Target, a BTB domain-containing protein from Eurotiomycetidae: MPSTIPLSVAIYDNPGIKHWSLFIEGDSLNEKTLIHLLGARSNYFFNIRTSSDAKNSKSLVEMIFLCHINASEIESIKNTAEKMTIRNDSADYSCQDFILELLNTLEEEAIIDPTNADYADSKQILRQKREAWQ

Starting design, a 74-residue minibinder: SLAAKEKEVNEALKALKDLLALLKKQGILPEQQKVAEIVIAKVESKTIPEVTKRDIVDLYDLVGYTKQVYNLYQ

Predicted starting complex, target first:
Amino acid sequence: MPSTIPLSVAIYDNPGIKHWSLFIEGDSLNEKTLIHLLGARSNYFFNIRTSSDAKNSKSLVEMIFLCHINASEIESIKNTAEKMTIRNDSADYSCQDFILELLNTLEEEAIIDPTNADYADSKQILRQKREAWQ
Amino acid sequence: SLAAKEKEVNEALKALKDLLALLKKQGILPEQQKVAEIVIAKVESKTIPEVTKRDIVDLYDLVGYTKQVYNLYQ
């Protein structure tokens, strides 16, 4: 059934803080989307890349599967992400916090079911990685 | 040591400046260029003892992010 799309967090190698992106993995390349922050600490800015497959990045070190989402909710996810607060005045903030905070908002909007056991396990893995900037 | 710190800072600055030059030559990613310029200016306004470990981490992080995005544009 092509109505559901894998949603994952892609983790990329970086000498400082590892970079994370939320990866919406549609079936075709033009349905593959990365949502993340670019820039640097204190100077992060929002970025969406469409037609972009995280698996093509040479620096990809891990893909953490979260859940399946309804394809009809892709635009809602993009809109929600664009409206998220970017906390550039916090020294303890990075792209990883942006992703975790976005997931919390998607749960509140009922786009993600937080009671799903696989999702809850994956999110706990992400929380642990964030504590060491992994 | 102070000498090791200076080497690390100079290597990161050179890497970032080289990437910034590539972005400017191709006329791409103007917002990323602006962030790079801000961070370079911030670090270069400091003496080596004033450069913090956080400054160095941020510098390398920006080099990595800029490389990632540059490669995706190719």

The target site combined strand residues, including Y12, H19, L38, Y44, F45 and R49, with loops at N14 to I17 and G39 to N43. Binder helix 2 rested against target F45, while helix 3 ran from target R41 past H19 to R49. All structures and effects described here are model-based predictions, untested by experiment.

## Variant 1: V35T and L72Q

The V35T and L72Q replacements hurt predicted binding relative to the start. Binder V35 had rested against target G39, N43 and F45, and binder L72 against target R49. Both replacements added polarity at packing positions, but the variant could not be placed reliably on the target, and neither could be blamed alone.

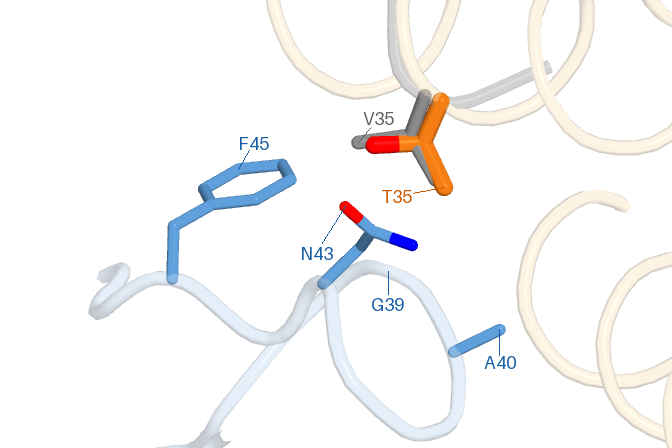
V35T beside target G39, N43 and F45, with the old side chain gray, the new one orange and target residues blue. Dashes in these pictures mark polar contacts in a single prediction; the discussion ignores those that don't recur across predictions.

## Variant 2: D61N

With D61N, the binder was predicted to hold the target about as firmly. The amide on helix 3 preserved the hydrogen bond to target N14 and added contact with target I17. The negative charge appeared dispensable, but the start remained the running best.

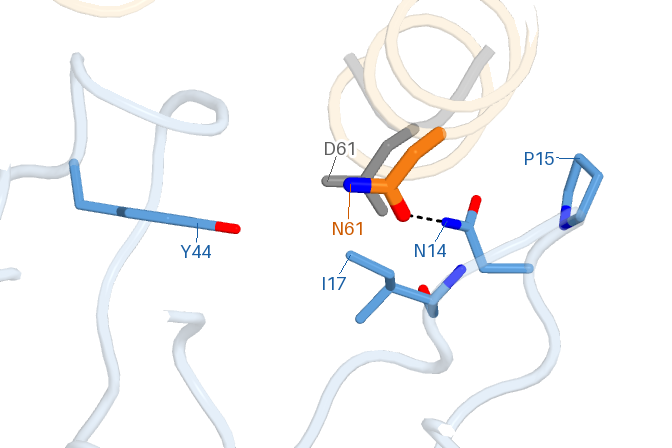
D61N among target N14, P15, I17 and Y44.

## Variant 3: Y73W

In models of the complex, the Y73W variant bound about as favorably as the running best and was not kept. Either ring on helix 3 lay against target R49, so the larger one found no new partner.

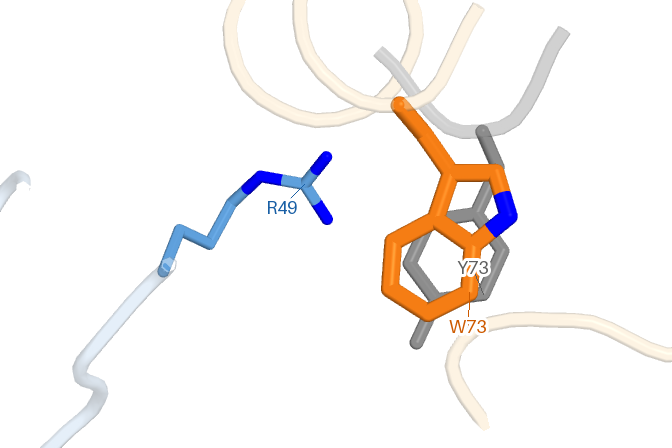
Y73W beside target R49.

## Variant 4: Q32F and G64T

Q32F and G64T came next, and predicted affinity was roughly maintained. On helix 2, binder F32 lost the glutamine's hydrogen bond to the target G39 backbone and only grazed target F45. On helix 3, binder T64 packed against and hydrogen-bonded to target N14, which glycine had scarcely reached. A loss and a gain may have cancelled, and neither replacement was retained.

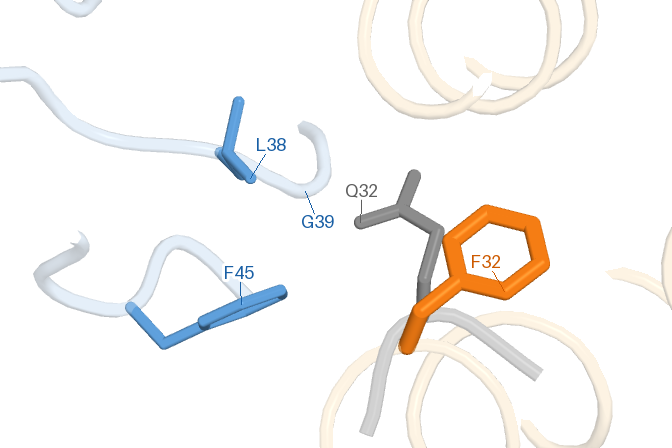
Q32F near target L38, G39 and F45.

## Variant 5: Q68F

Q68F was predicted to leave the binder better able to bind the target. The glutamine on helix 3 had only brushed target Y12, D13 and S59, whereas phenylalanine settled against target Y12 and H19. A nonpolar ring probably made better use of this aromatic patch than a flexible amide. This variant became the running best.

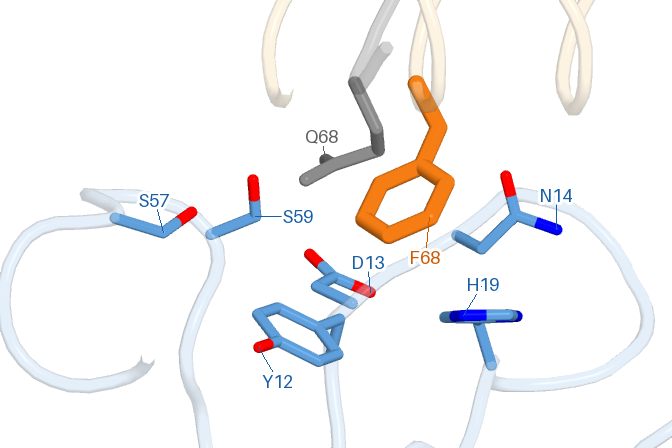
Q68F with target Y12, D13, H19 and S59.

## Variant 6: Q32D

The Q32D replacement hurt predicted binding badly and was dropped. Binder Q32 had hydrogen-bonded to the target G39 backbone and packed against target G39 and F45. No reliable bound arrangement emerged for the variant. Since phenylalanine had been tolerated here alongside G64T, aspartate's charge or short reach may have mattered more than any loss of the hydrogen bond.

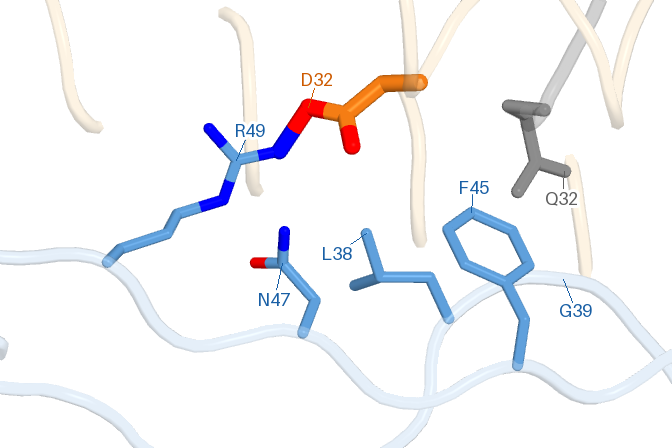
Q32D near target L38, G39 and F45.

## Variant 7: D61Y and Y65M

With D61Y and Y65M, the binder was predicted to hold the target far more firmly. In the running best, binder D61 had no stable partner. Tyrosine reached target I17, A40, Y44 and W133, hydrogen-bonded to that same Y44, and bonded through its backbone to target N14.

A helical turn away, binder Y65 had packed against target H19, L38 and G39, with hydrogen bonds to H19 and the L37 backbone. Methionine retained only the packing against target H19, but added packing and a backbone hydrogen bond with target N14. Filling a largely nonpolar pocket while slimming the neighboring side chain plausibly seated helix 3 better. The two effects were not separated, and both replacements joined Q68F in the running best.

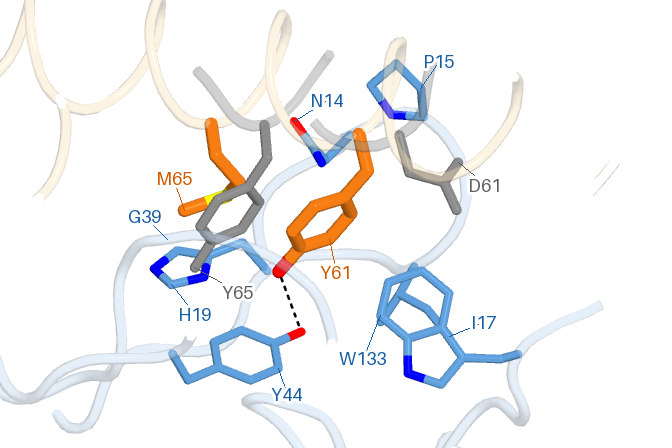
D61Y and Y65M among target N14, I17, H19, Y44 and W133.

## Variant 8: F68Y and L72Q

In the modelled complex, the variant with F68Y and L72Q bound about as favorably as the running best. Binder Y68 preserved the ring's contacts with target Y12, H19 and H36 and added target L38. Binder Q72 exchanged packing against target L34 and R49 for a backbone hydrogen bond to the latter. Neither was kept. Tolerance of L72Q here hinted that V35T had been the costlier part of variant 1, although the backgrounds differed.

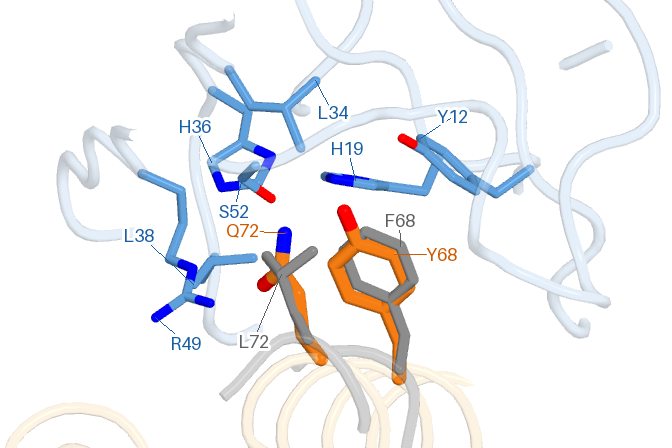
F68Y and L72Q with target Y12, H19, L34, H36, L38 and R49.

## Variant 9: M65F

M65F followed, and predicted affinity worsened sharply. The ring lay against target H19, L38 and G39, much as the original tyrosine had, and kept the backbone hydrogen bond to target N14 without packing against it. Binder Y61 also lost its packing with target Y44, and binder L72 with target L34. A rigid ring may have disturbed the fit along helix 3, and methionine stayed.

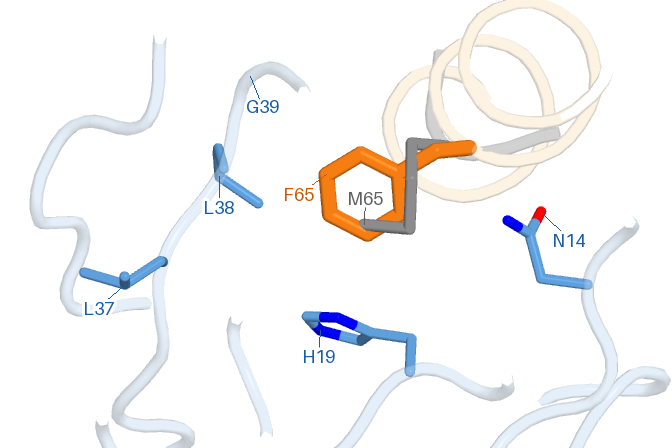
M65F among target N14, H19, L38 and G39.

## Variant 10: Y61Q and F68A

Y61Q and F68A were expected to leave the binder much less able to bind the target. Binder Q61 hydrogen-bonded to target N14 and the I17 backbone but no longer reached target A40, Y44 or W133. Binder A68 only skimmed target Y12, S57 and S59. New polar contacts apparently could not make up for two missing rings, though the share of each was unresolved. Both replacements were discarded.

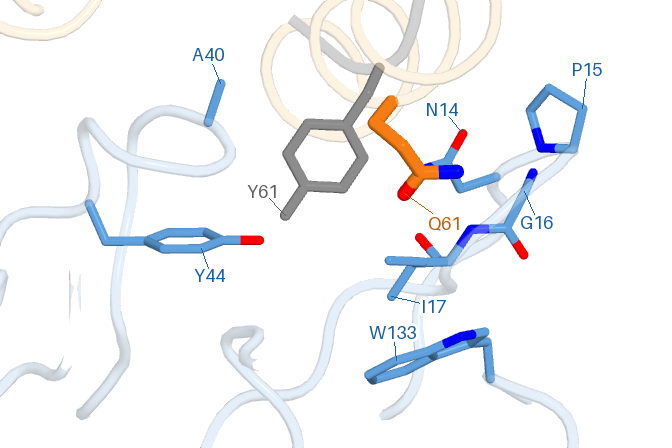
Y61Q with target N14, I17, A40, Y44 and W133.

## Variant 11: Y60D and Y61T

Together, Y60D and Y61T hurt computed binding severely and were not retained. Binder Y60 had rested on target P15, which aspartate hardly reached. Binder T61 hydrogen-bonded to the target backbone at P15 and I17 but gave up all of the tyrosine's packing. This again suggested that hydrogen bonds were a poor substitute for aromatic bulk, although either replacement could have contributed.

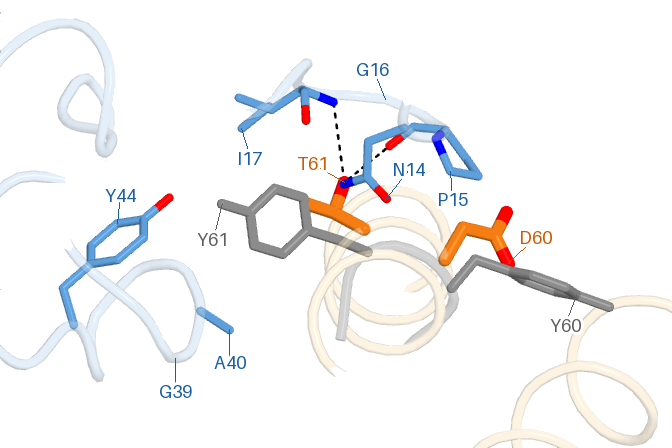
Y60D and Y61T near target N14, P15, I17, A40 and Y44.

## Variant 12: G64R

With G64R, the modelled binder held the target far less firmly. Glycine had only brushed target N14 and P15; arginine packed against both and formed a salt bridge with target D13. However, binder Y61 and M65 both lost their backbone hydrogen bonds to target N14. The long side chain probably kept helix 3 from sitting close to this loop, whereas the smaller threonine had been tolerated in variant 4. Glycine stayed.

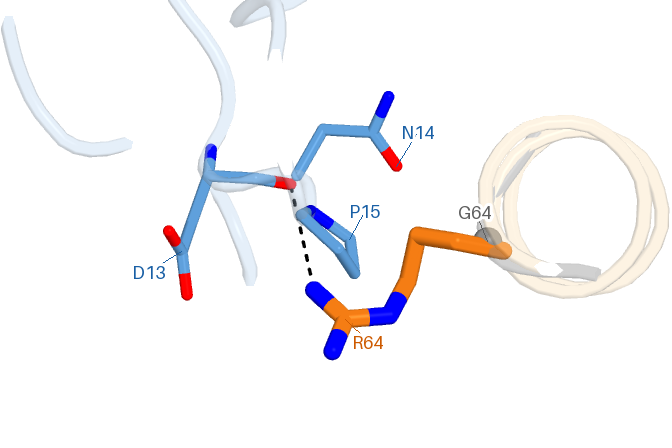
G64R beside target D13, N14 and P15.

## Variant 13: E31K

In the computed complex, the E31K variant bound about as favorably as the running best and was not adopted. Both side chains leaned on target F45 from helix 2, suggesting that this contact depended little on charge.

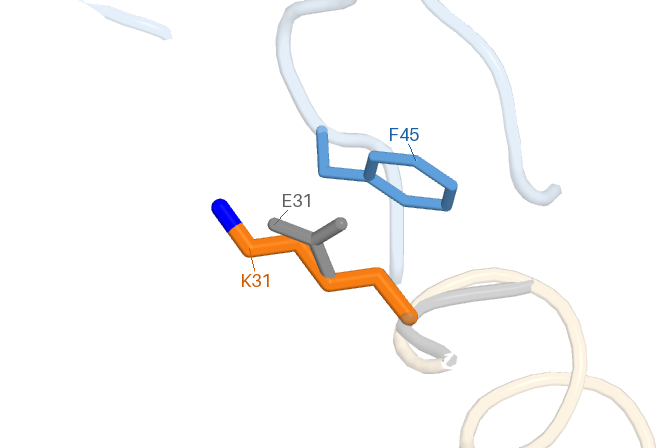
E31K beside target F45.

## Variant 14: Y73E

Next was Y73E, with predicted affinity roughly maintained. Glutamate stayed against target R49 and formed a salt bridge with it, but lost the tyrosine's hydrogen bond to target N47. The exchange may have been about even, and the running best was unchanged.

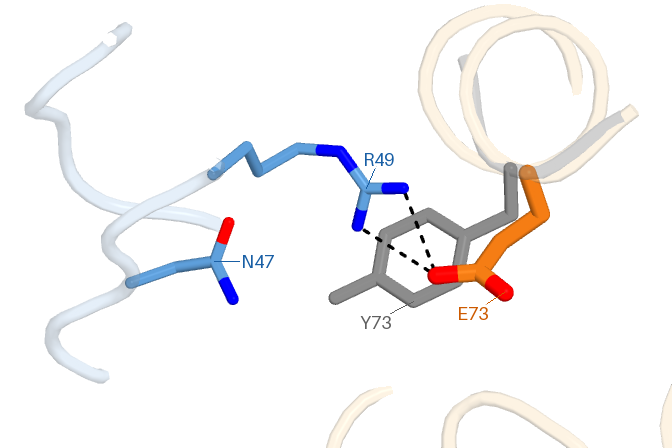
Y73E with target N47 and R49.

## Variant 15: E31F

E31F was predicted to leave the binder about as able to bind the target. Phenylalanine met target F45, as glutamate and lysine had, and gained no other partner. Pairing the rings offered no evident advantage, and binder E31 stayed.

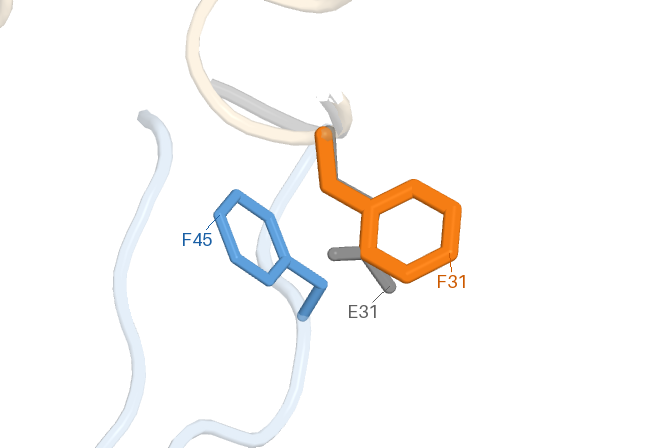
E31F beside target F45.

## Variant 16: D58W and M65H

The D58W and M65H replacements greatly hurt predicted binding and were dropped. Binder W58 remained against target R41 but traded the salt bridge for a hydrogen bond to its backbone. Binder H65 packed against target H19, L38 and G39 rather than N14, like the other rings tried there. Binder Y61 also lost its backbone bond to target N14 and its packing with target Y44. The resemblance to M65F suggested a cost from histidine, but the lost salt bridge could also have mattered.

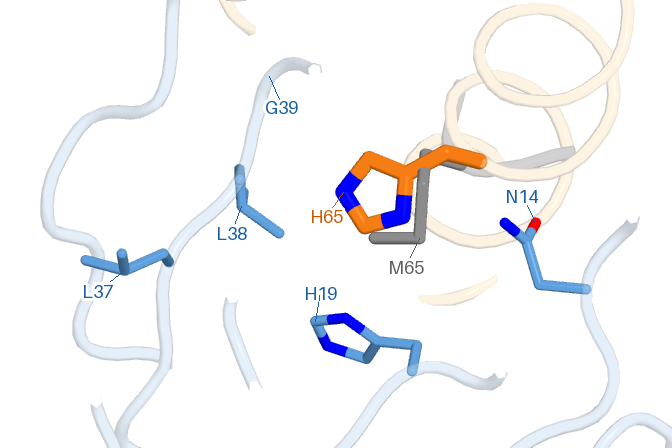
M65H among target N14, H19, L38 and G39.

## The overall best and the target's preferences

The overall best carried D61Y, Y65M and Q68F: SLAAKEKEVNEALKALKDLLALLKKQGILPEQQKVAEIVIAKVESKTIPEVTKRDIVDLYYLVGMTKFVYNLYQ

It was predicted to bind far better than the start, and its interface was modelled with confidence.

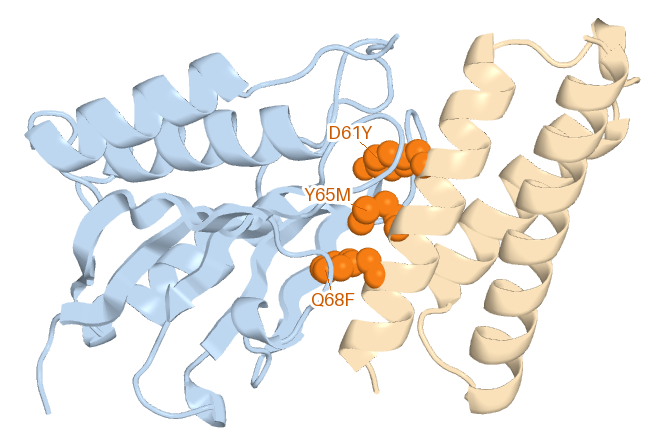
The whole final complex, with the target pale blue, the binder pale orange, and the D61Y, Y65M and Q68F side chains as orange spheres.

The predictions favored an interface carried mainly by binder helix 3. That meant tyrosine at 61 for the pocket of target I17, A40, Y44 and W133, and an aromatic ring at 68 against target Y12, H19 and H36. Flexible methionine at 65 and glycine at 64 appeared to let the binder backbone approach target N14. In support, the best design retained binder D58 opposite target R41, binder Y60 on target P15, and binder Q32 and V35 against target G39 and F45. Binder positions 31 and 73 accepted both charged and aromatic side chains.

The predictions argued against aspartate at binder position 32, arginine at 64 and rings at 65. On the evidence of paired replacements, they also disfavored smaller polar residues at 61. Overall, they favored aromatic packing and a close fit to the target's N14 loop over extra polar contacts gained at the expense of either.